Q: What is the target, and what are we trying to bind to it?

A: It is a 2Fe-2S ferredoxin-type domain-containing protein, from a family whose members typically carry an iron-sulfur cluster and shuttle electrons. The binder is a nanobody, numbered here sequentially along its chain. All structures and binding effects discussed here come from computation; none has been measured.

The target sequence is: MVTVYFIRANNEKVRVEVSEGTTLMQAAKEANIREIPADCGGSCACATCHIYLSNAWTHILPIKQNSLEQSLLEYERGYKEGVSRLSCQIQLTKDLNNLTVRLRDNELL

The starting nanobody, our first reference, is: QVQLVETGGGLVQAGGSLRLSCAASGNYKSLSIMGWFRQAPGKQRELVAAIIGGFATFYADSVKGRFTISRDNTKGSVYLQMNSLKPEDTAVYYCAADSSSTGHDGEDYWGRGTQVTVSS

Backbone model:
Amino acid sequence: MVTVYFIRANNEKVRVEVSEGTTLMQAAKEANIREIPADCGGSCACATCHIYLSNAWTHILPIKQNSLEQSLLEYERGYKEGVSRLSCQIQLTKDLNNLTVRLRDNELL
Amino acid sequence: QVQLVETGGGLVQAGGSLRLSCAASGNYKSLSIMGWFRQAPGKQRELVAAIIGGFATFYADSVKGRFTISRDNTKGSVYLQMNSLKPEDTAVYYCAADSSSTGHDGEDYWGRGTQVTVSS
Repeated sequence: MVTVYFIRANNEKVRVEVSEGTTLMQAAKEANIREIPADCGGSCACATCHIYLSNAWTHILPIKQNSLEQSLLEYERGYKEGVSRLSCQIQLTKDLNNLTVRLRDNELL
Repeated sequence: QVQLVETGGGLVQAGGSLRLSCAASGNYKSLSIMGWFRQAPGKQRELVAAIIGGFATFYADSVKGRFTISRDNTKGSVYLQMNSLKPEDTAVYYCAADSSSTGHDGEDYWGRGTQVTVSS
């Protein structure tokens, strides 16, 4: 089991426990995290995938340079270099236990 | 391991339409993002459209309203419907995909490209 924490814009912390091999996006969906809805209206700026790594995790999960993920995120409103990731790209393993991420404030998009 | 193959390119007059197809083979079920890049002569490769998690879509501003990306998850195929084509859409179009990963290096895959030429 892998524990992850989602921090909402109001600083509420949601703890989720899921099996290894589950993506961070799937973990959010299992926990009914409303900031990551199933339908985001076709915008990369939606909350389905885009999260911010907490500072402790930025050097552990750096984005691959020149990837499709980086290109997508660079087009997003709310992109933060070094901390923005797509949650569908992060598979949860034991090494990522207690991974902590911030959810986007959808009202500021 | 995944291989991507583009088809559907060609020559078309301005205002016309083309549909590009990208067939994935191998372990394509691991692909969490698929999309299309294009590169015109003398220019850097640019992102055109992507589909994320099988449902969320992205379009570059230059193609919004004219291009539509879609994905058939049962076949591992991604498509780009290109309408109202303009001469500035002339480029080699590349299918690209990223697998989900646990670490520093996601695996990214690229097709060989298909030429799209839009005559005025």

Q: Which part of the target matters here?

A: The site combines a helix running through Leu68, Leu72 and Tyr75, the cysteine-rich loop around Ser43 to Ala45, and the segment from Arg85 to Leu96. Lys64 to Ser67 lie at its edge. It is therefore partly greasy and partly polar, with charges of both signs.

Q: Take the first step, Ile52→Val/Ser99→Leu, in CDR2 and CDR3. Will the target be bound less tightly, on the predictions?

A: Yes, less tightly, so the reference stays. Neither the starting nanobody nor this variant has a dependable modelled pose, so no contact can explain the result. Val is slightly smaller than Ile, while Leu replaces a small polar residue with a greasy one.

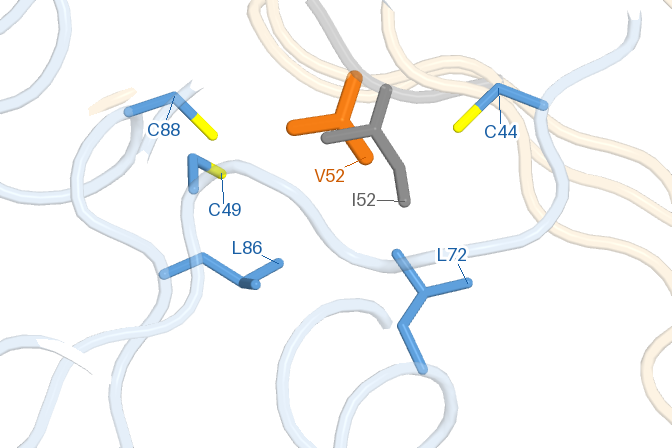
Ile52→Val, with the old side chain gray, the new one orange, and target residues including Cys44, Leu72 and Cys88 blue. Here and below, any dashes link polar atoms that lie close in one sampled model; only those that persist from model to model count as bonds in the text.

Q: What consequence does Thr57→Asp/Ser100→Ile, in CDR2 and CDR3, have for predicted binding?

A: Binding is predicted to become much stronger, and this variant is the new reference. A confident pose now appears: the binder's Asp57 packs against target Cys46, and its Ile100 against Gln89, Ile90 and Gln91. Ile plausibly offers greasy surface that Ser lacks, but the two substitutions came together, so neither earns the credit alone.

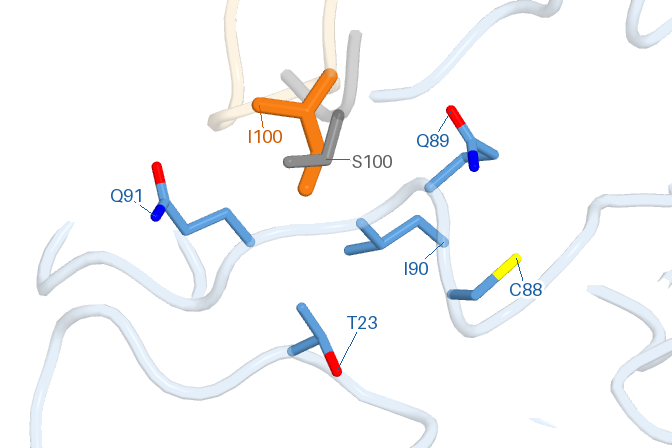
Ser100→Ile beside target residues Gln89, Ile90 and Gln91.

Q: Does Ser101→Tyr, in CDR3, make this a weaker binder in the predictions?

A: Yes, weaker, and the reference is kept. Ser101 hydrogen-bonds to target Arg85 and pairs backbone to backbone with Gln89 and Gln91. Tyr101 keeps only the Gln89 pairing and packs on Leu61 instead. Nearby, Thr102 loses its contacts with Thr93. New contacts from Leu47 to Tyr75 and from Asp108 to Lys64 don't make up for this, perhaps because the bulkier Tyr disturbs the loop.

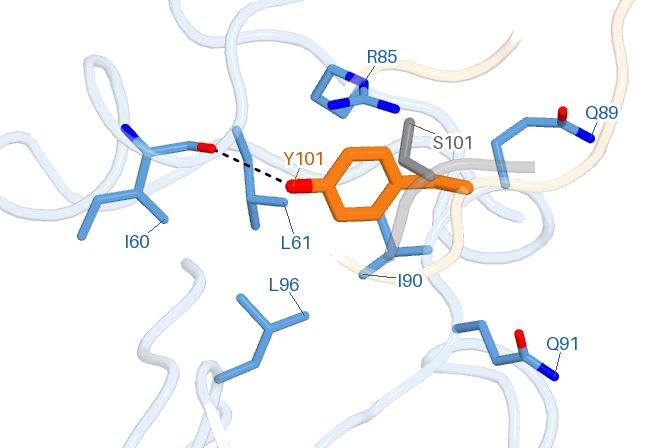
Ser101→Tyr, with target residues Leu61, Arg85, Gln89 and Gln91 among those drawn.

Q: Two positions along CDR3, does Gly103→Asp help or hurt?

A: It hurts, according to the predictions, and the reference stands. Gly103 lightly touches Ile60, Leu61 and Leu96, and Asp103 makes no lasting contact with the target. The backbone hydrogen bond from Thr102 to Thr93 also disappears. A charged side chain is probably a poor match for three greasy neighbours.

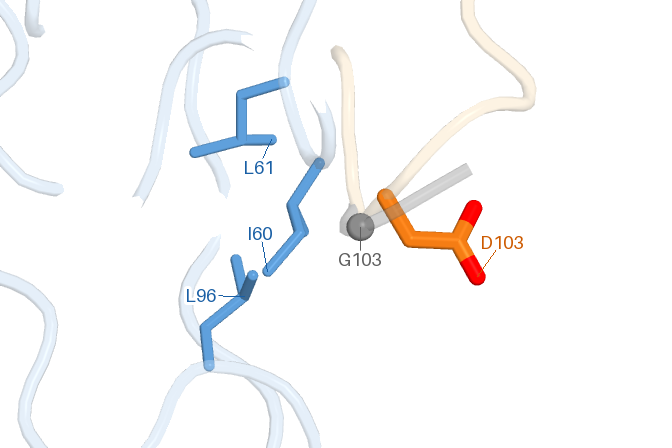
Gly103→Asp near target residues Ile60, Leu61 and Leu96.

Q: I wonder if you could help me understand the effect of Ser32→Lys/Asp57→Phe, in CDR1 and CDR2, on how well the binder recognises the target.

A: Recognition is predicted to suffer, so the reference is unchanged. Ser32 gives up a hydrogen bond to Gln89, and Lys32 packs on Cys88 instead. Phe57 still reaches Cys46 and adds Leu72. Elsewhere, Ser101 loses Arg85, Ala96 loses Leu68 and Thr102 loses its backbone bond to Thr93, while Leu47, Ser99 and Asp108 gain contacts. The extra greasy packing seems not to repay the lost polar contacts, though the two substitutions can't be separated.

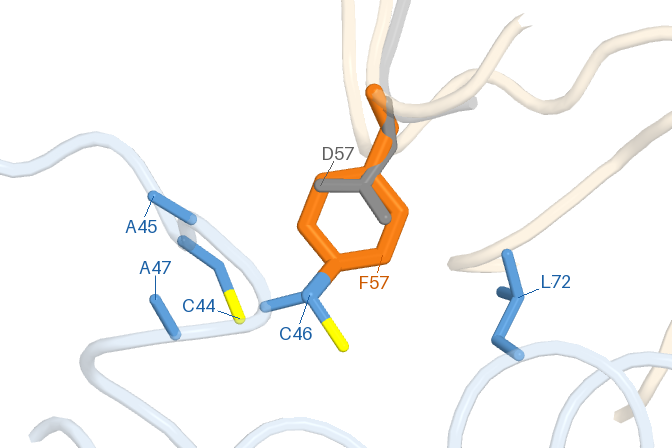
Asp57→Phe with target residues Cys44, Ala45, Cys46, Ala47 and Leu72.

Q: Will the target be bound less tightly after Phe55→Gly/Ser101→Tyr, in CDR2 and CDR3, if the predictions hold?

A: Yes, less tightly, and the reference remains. Phe55 only grazes Ser43, and Gly55 touches nothing steadily. Tyr101 packs on Leu61 and Leu96, bonds to Asp95 and keeps both backbone pairings, yet it loses Arg85, and Thr102 loses Gln91 and Thr93. Tyr at 101 has now accompanied a predicted loss twice, once on its own, so trading Ser's contacts for aromatic ones looks unfavourable.

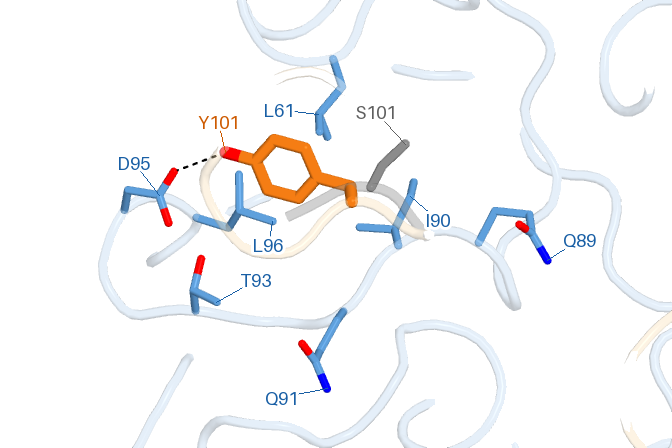
Ser101→Tyr, from the paired substitution, near target residues Leu61, Gln91, Asp95 and Leu96.

Q: What consequence does Asp105→Asn, in CDR3, have for predicted binding?

A: Binding is predicted to become weaker; the reference stays. Asp105 has no steady contact with the target, and Asn105 merely brushes Pro62. The visible losses lie elsewhere: Ser101 to Arg85, and the backbone of Thr102 to Thr93. Leu47 gains Tyr75. Asn removes a negative charge, but the contacts don't show why that should matter.

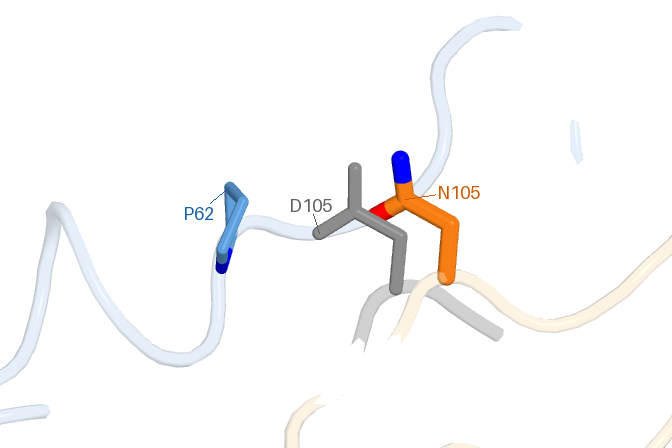
Asp105→Asn beside target residue Pro62.

Q: Does Ile100→Thr, in CDR3, make this a weaker binder in the predictions?

A: Yes, weaker, and Ile100 stays in the reference. Ile100 packs on Gln89, Ile90 and Gln91, whereas Thr100 keeps only Gln89. The Ser101 bond to Arg85 and the Thr102 backbone bond to Thr93 go too. Thr is smaller and more polar than Ile, which probably costs greasy contact here.

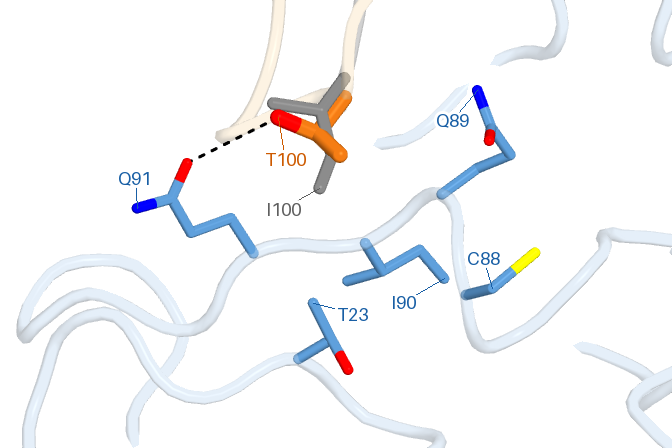
Ile100→Thr near target residues Gln89, Ile90 and Gln91.

Q: At the same position, does Ile100→Leu help or hurt?

A: Neither, on the predictions: the two rank about level, and the reference is kept. Leu100 still packs on Gln89 and Gln91, though not on Ile90, and Asp57 gains packing on Ala45. Leu is as greasy as Ile and similar in size, which would fit the near-tie.

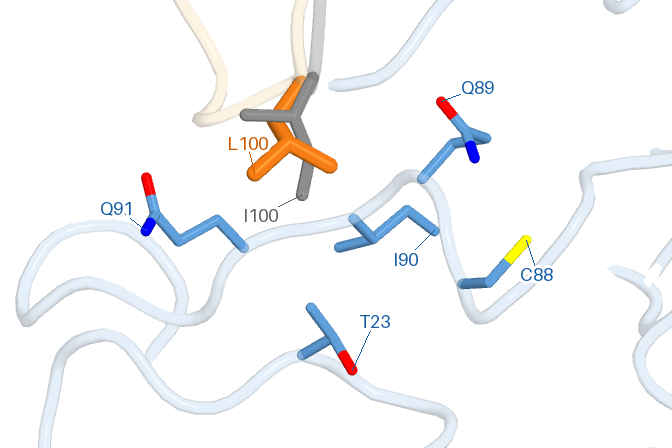
Ile100→Leu with target residues Gln89, Ile90 and Gln91 among those drawn.

Q: I wonder if you could help me understand the effect of Ile100→Val/Asp105→Glu, both in CDR3, on how well the binder recognises the target.

A: Recognition is predicted to suffer, and the reference stands. Val100 packs on Gln89 and Gln91, just as Leu100 does, so the listed contacts at 100 don't explain the drop. Glu105, like Asp105, has no steady contact. Thr102 loses its backbone bond to Thr93, while Leu47 gains Tyr75. Val's smaller side chain may contribute, but the pair leaves that open.

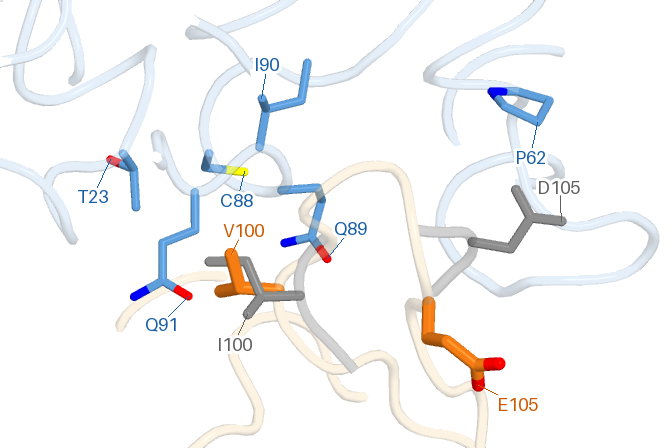
Ile100→Val and Asp105→Glu, with target residues Pro62, Gln89, Ile90 and Gln91 among those drawn.

Q: Will the target be bound less tightly after Ala97→Asn/Ile100→Gly, both in CDR3, on the predictions?

A: Yes, much less tightly, so the reference is unchanged. The confident pose is lost altogether. In the reference, Ala97 lightly touches Leu68 and Ile100 packs on Gln89, Ile90 and Gln91. Gly has no side chain with which to replace Ile's packing, a likely part of the problem, although Asn97 may contribute.

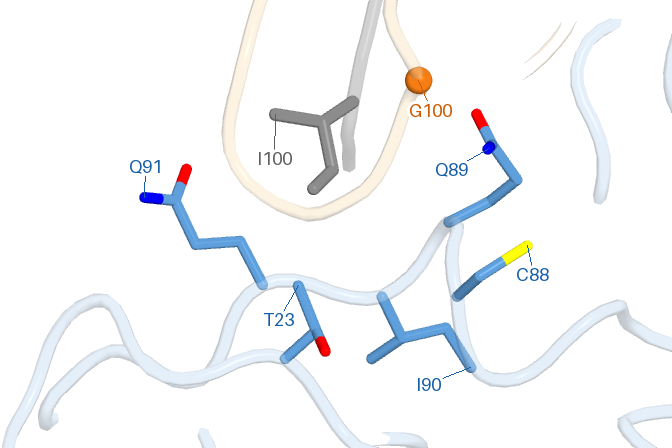
Ile100→Gly near target residues Gln89, Ile90 and Gln91.

Q: What consequence does Ala50→Tyr/Asp57→Ser, both in CDR2, have for predicted binding?

A: Binding is predicted to become much weaker, and the reference stays. Again no dependable pose survives. Ala50 packs on Leu72 and Asp57 on Cys46 in the reference. Tyr is far larger than Ala and may not fit against the helix, while Ser removes Asp's charge; the pair doesn't show which matters more.

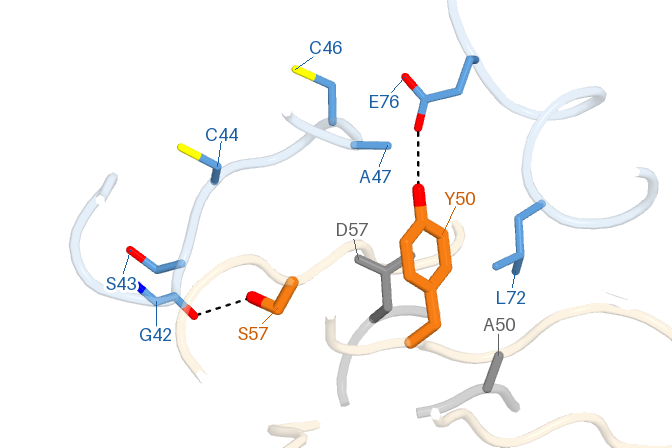
Ala50→Tyr and Asp57→Ser, with target residues Ser43, Cys44, Cys46 and Leu72 among those drawn.

Q: Does Ile33→Pro/Ser101→Gly, in CDR1 and CDR3, make this a weaker binder in the predictions?

A: Yes, much weaker; the reference holds. Pro33 keeps Leu68, Leu72 and Gln89 but loses Glu69. Gly101 retains the backbone pairings with Gln89 and Gln91, but has no side chain to bond with Arg85. Ser32, Ala96 and Thr102 also lose contacts, despite a new salt bridge from Asp108 to Lys64. The missing Ser side chain is a plausible contributor, not a proven cause.

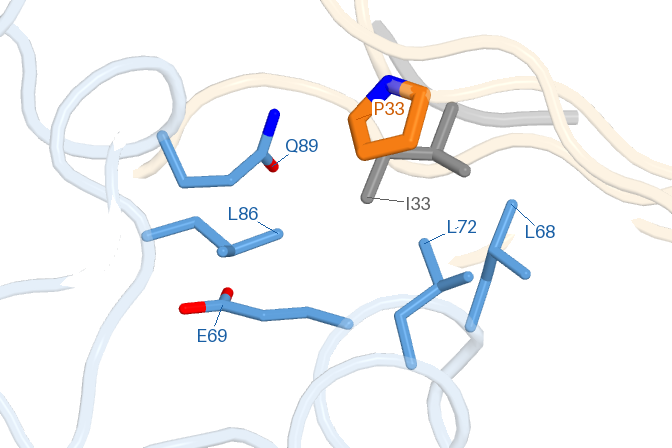
Ile33→Pro near target residues Leu68, Glu69, Leu72 and Gln89.

Q: Does Ser99→Lys/Asp108→Thr, both in CDR3, help or hurt?

A: It helps, the predictions say, and this variant becomes the reference. Neither Ser99 nor Lys99 contacts the target steadily. Asp108 packs on Lys64, while Thr108 packs on Ser67. Asp57 gains a hydrogen bond to Ser43 and packing on Ala45, but Ser101 loses Arg85. Those CDR2 gains may help, yet the contacts don't settle which substitution is responsible.

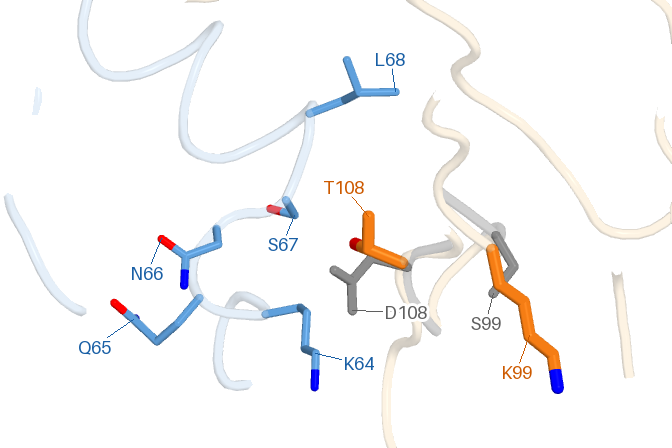
Ser99→Lys and Asp108→Thr, with target residues Lys64, Asn66 and Ser67 among those drawn.

Q: I wonder if you could help me understand the effect of Gly35→Lys/Gly106→Ala, in CDR1 and CDR3, on how well the new reference recognises the target.

A: Recognition is predicted to suffer badly, so that reference stays. Gly35 grazes Leu68 and Gly106 grazes Lys64, but the variant has no confident pose. Lys brings both bulk and charge to a spot beside a greasy residue, a likely difficulty, though the effect of Ala106 can't be separated.

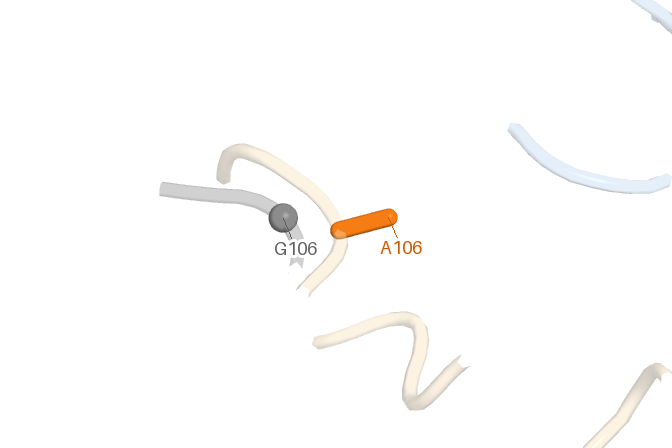
Gly106→Ala, with the variant laid onto the earlier design's pose; no target residue is close enough to be drawn.

Q: Will the target be bound less tightly after Gly35→Val/Asp98→Asn, in CDR1 and CDR3, on the predictions?

A: Yes, much less tightly, and the reference is kept. Asp98 packs on Leu68 and hydrogen-bonds to the backbone of Leu68 and Glu69, despite the like charge of Glu69 nearby. Asn98 bonds to Gln89 instead. Val35 packs on Leu68, but the whole pose shifts: Phe37 loses Ser71 and Asp57 loses Ser43 and Ala45. Contacts gained by Leu47, Asp105 and Thr108 don't compensate. Added bulk at 35 may contribute to the shift.

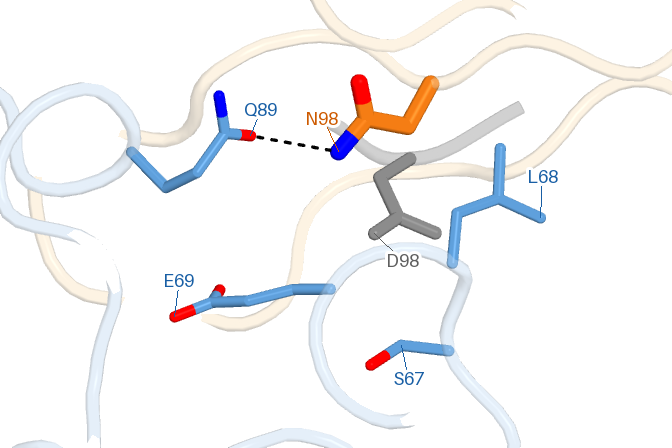
Asp98→Asn with target residues Ser67, Leu68, Glu69 and Gln89.

Q: What consequence does Asp98→Ile/Thr102→Asn, both in CDR3, have for predicted binding?

A: Binding is predicted to become much weaker; the reference stands. No confident pose remains. Ile98 cannot make the side-chain hydrogen bonds that Asp98 makes to the backbone of Leu68 and Glu69, a probable cost. Thr102 normally packs on Gln91 and Thr93, so Asn102 could matter too.

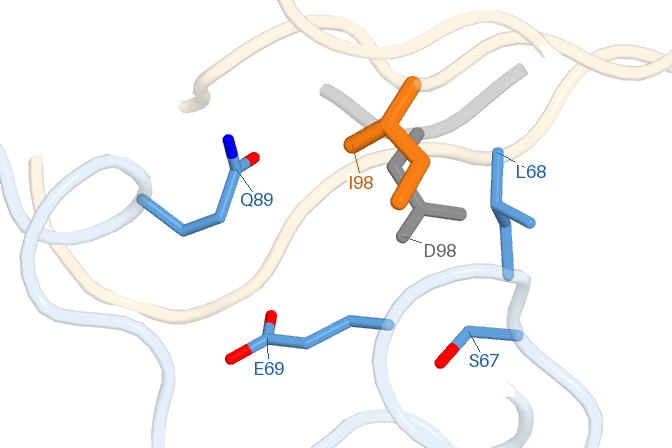
Asp98→Ile with target residues Ser67, Leu68, Glu69 and Gln89.

Q: Does Phe55→Gly/Asp98→Glu, in CDR2 and CDR3, make this a weaker binder in the predictions?

A: No, predicted binding is essentially unchanged, and the reference is retained. Glu98 keeps the hydrogen bonds to the backbone of Leu68 and Glu69 and also packs on Ser67. Gly55 gives up Phe55's packing on Gly41. Ile100 gains Ile90, while Thr108 loses Ser67. Glu shares Asp's acidic group, which would fit its keeping the same bonds.

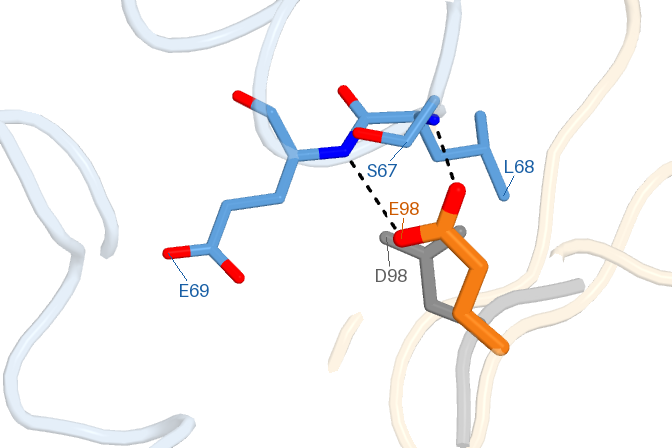
Asp98→Glu near target residues Ser67, Leu68 and Glu69.

Q: Does Thr108→Asn, in CDR3, help or hurt?

A: It helps, as modelled, and gives a new reference. Thr108 packs only on Ser67. Asn108 packs on Lys64 and Ser67, and its side chain hydrogen-bonds to the backbone of Asn66. Ser101 regains Arg85, the backbone of Gly106 bonds to Lys64, and Trp110 bonds to the backbone of Asn66. Asn's polar amide plausibly suits this polar edge, and here the substitution stands alone.

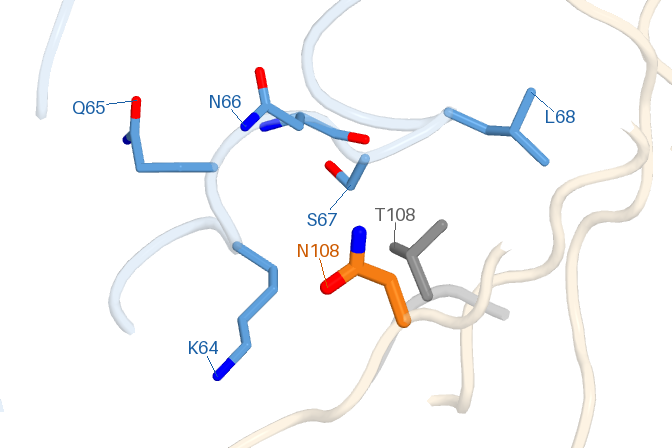
Thr108→Asn near target residues Lys64, Asn66 and Ser67.

Q: Which design is the overall best, and how does it compare with the start?

A: The last reference is the best, predicted to bind far more strongly than the starting nanobody. It carries Thr57→Asp, Ser99→Lys, Ser100→Ile and Asp108→Asn, and its modelled interface is confident.

Its sequence is: QVQLVETGGGLVQAGGSLRLSCAASGNYKSLSIMGWFRQAPGKQRELVAAIIGGFADFYADSVKGRFTISRDNTKGSVYLQMNSLKPEDTAVYYCAADKISTGHDGENYWGRGTQVTVSS

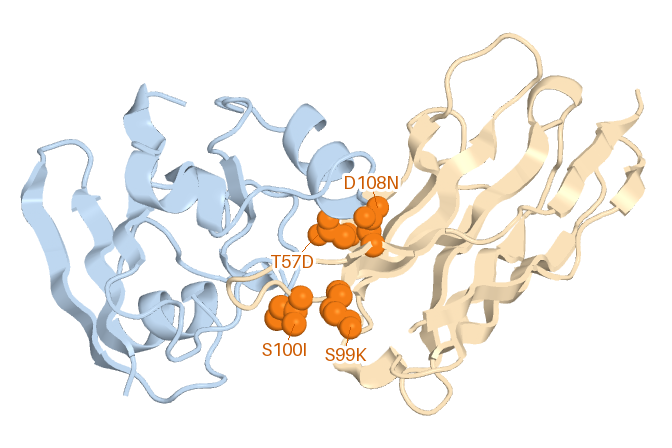
The whole final complex, target pale blue and binder pale orange, with side chains that differ from the start as orange spheres.

Q: So what does this target want from a binder?

A: Against the helix, the predictions favor a greasy patch: Ile33, Phe37, Leu47, Ala50 and Phe58 cover Leu68, Leu72 and Tyr75 between them. Small residues look safest at 35 and 50, since larger ones there accompany heavy predicted losses, though always in pairs.

At 98, an acid that bonds to the backbone of Leu68 and Glu69 is favored: Glu is tolerated, while Asn and Ile appear only in much weaker pairs. At 57, Asp does best, reaching Ser43, Cys44 and Ala45, but every test there was paired. Phe55 looks less critical, as Gly appears in one near-tie.

Along Gln89 to Thr93, position 100 wants a sizeable greasy side chain. Ile and Leu are about equal, Thr alone is worse, and Val and Gly do worse in pairs. Ser101 should stay small and polar to reach Arg85; Tyr is worse even alone. Gly103 is best left uncharged, and Asp105 best left alone, for reasons the contacts don't reveal.

At the edge formed by Lys64, Asn66 and Ser67, Asn108 is favored over Thr, with a side chain that can both pack and hydrogen-bond. Lys99 came with a predicted gain but touches nothing steadily, so its own value stays open.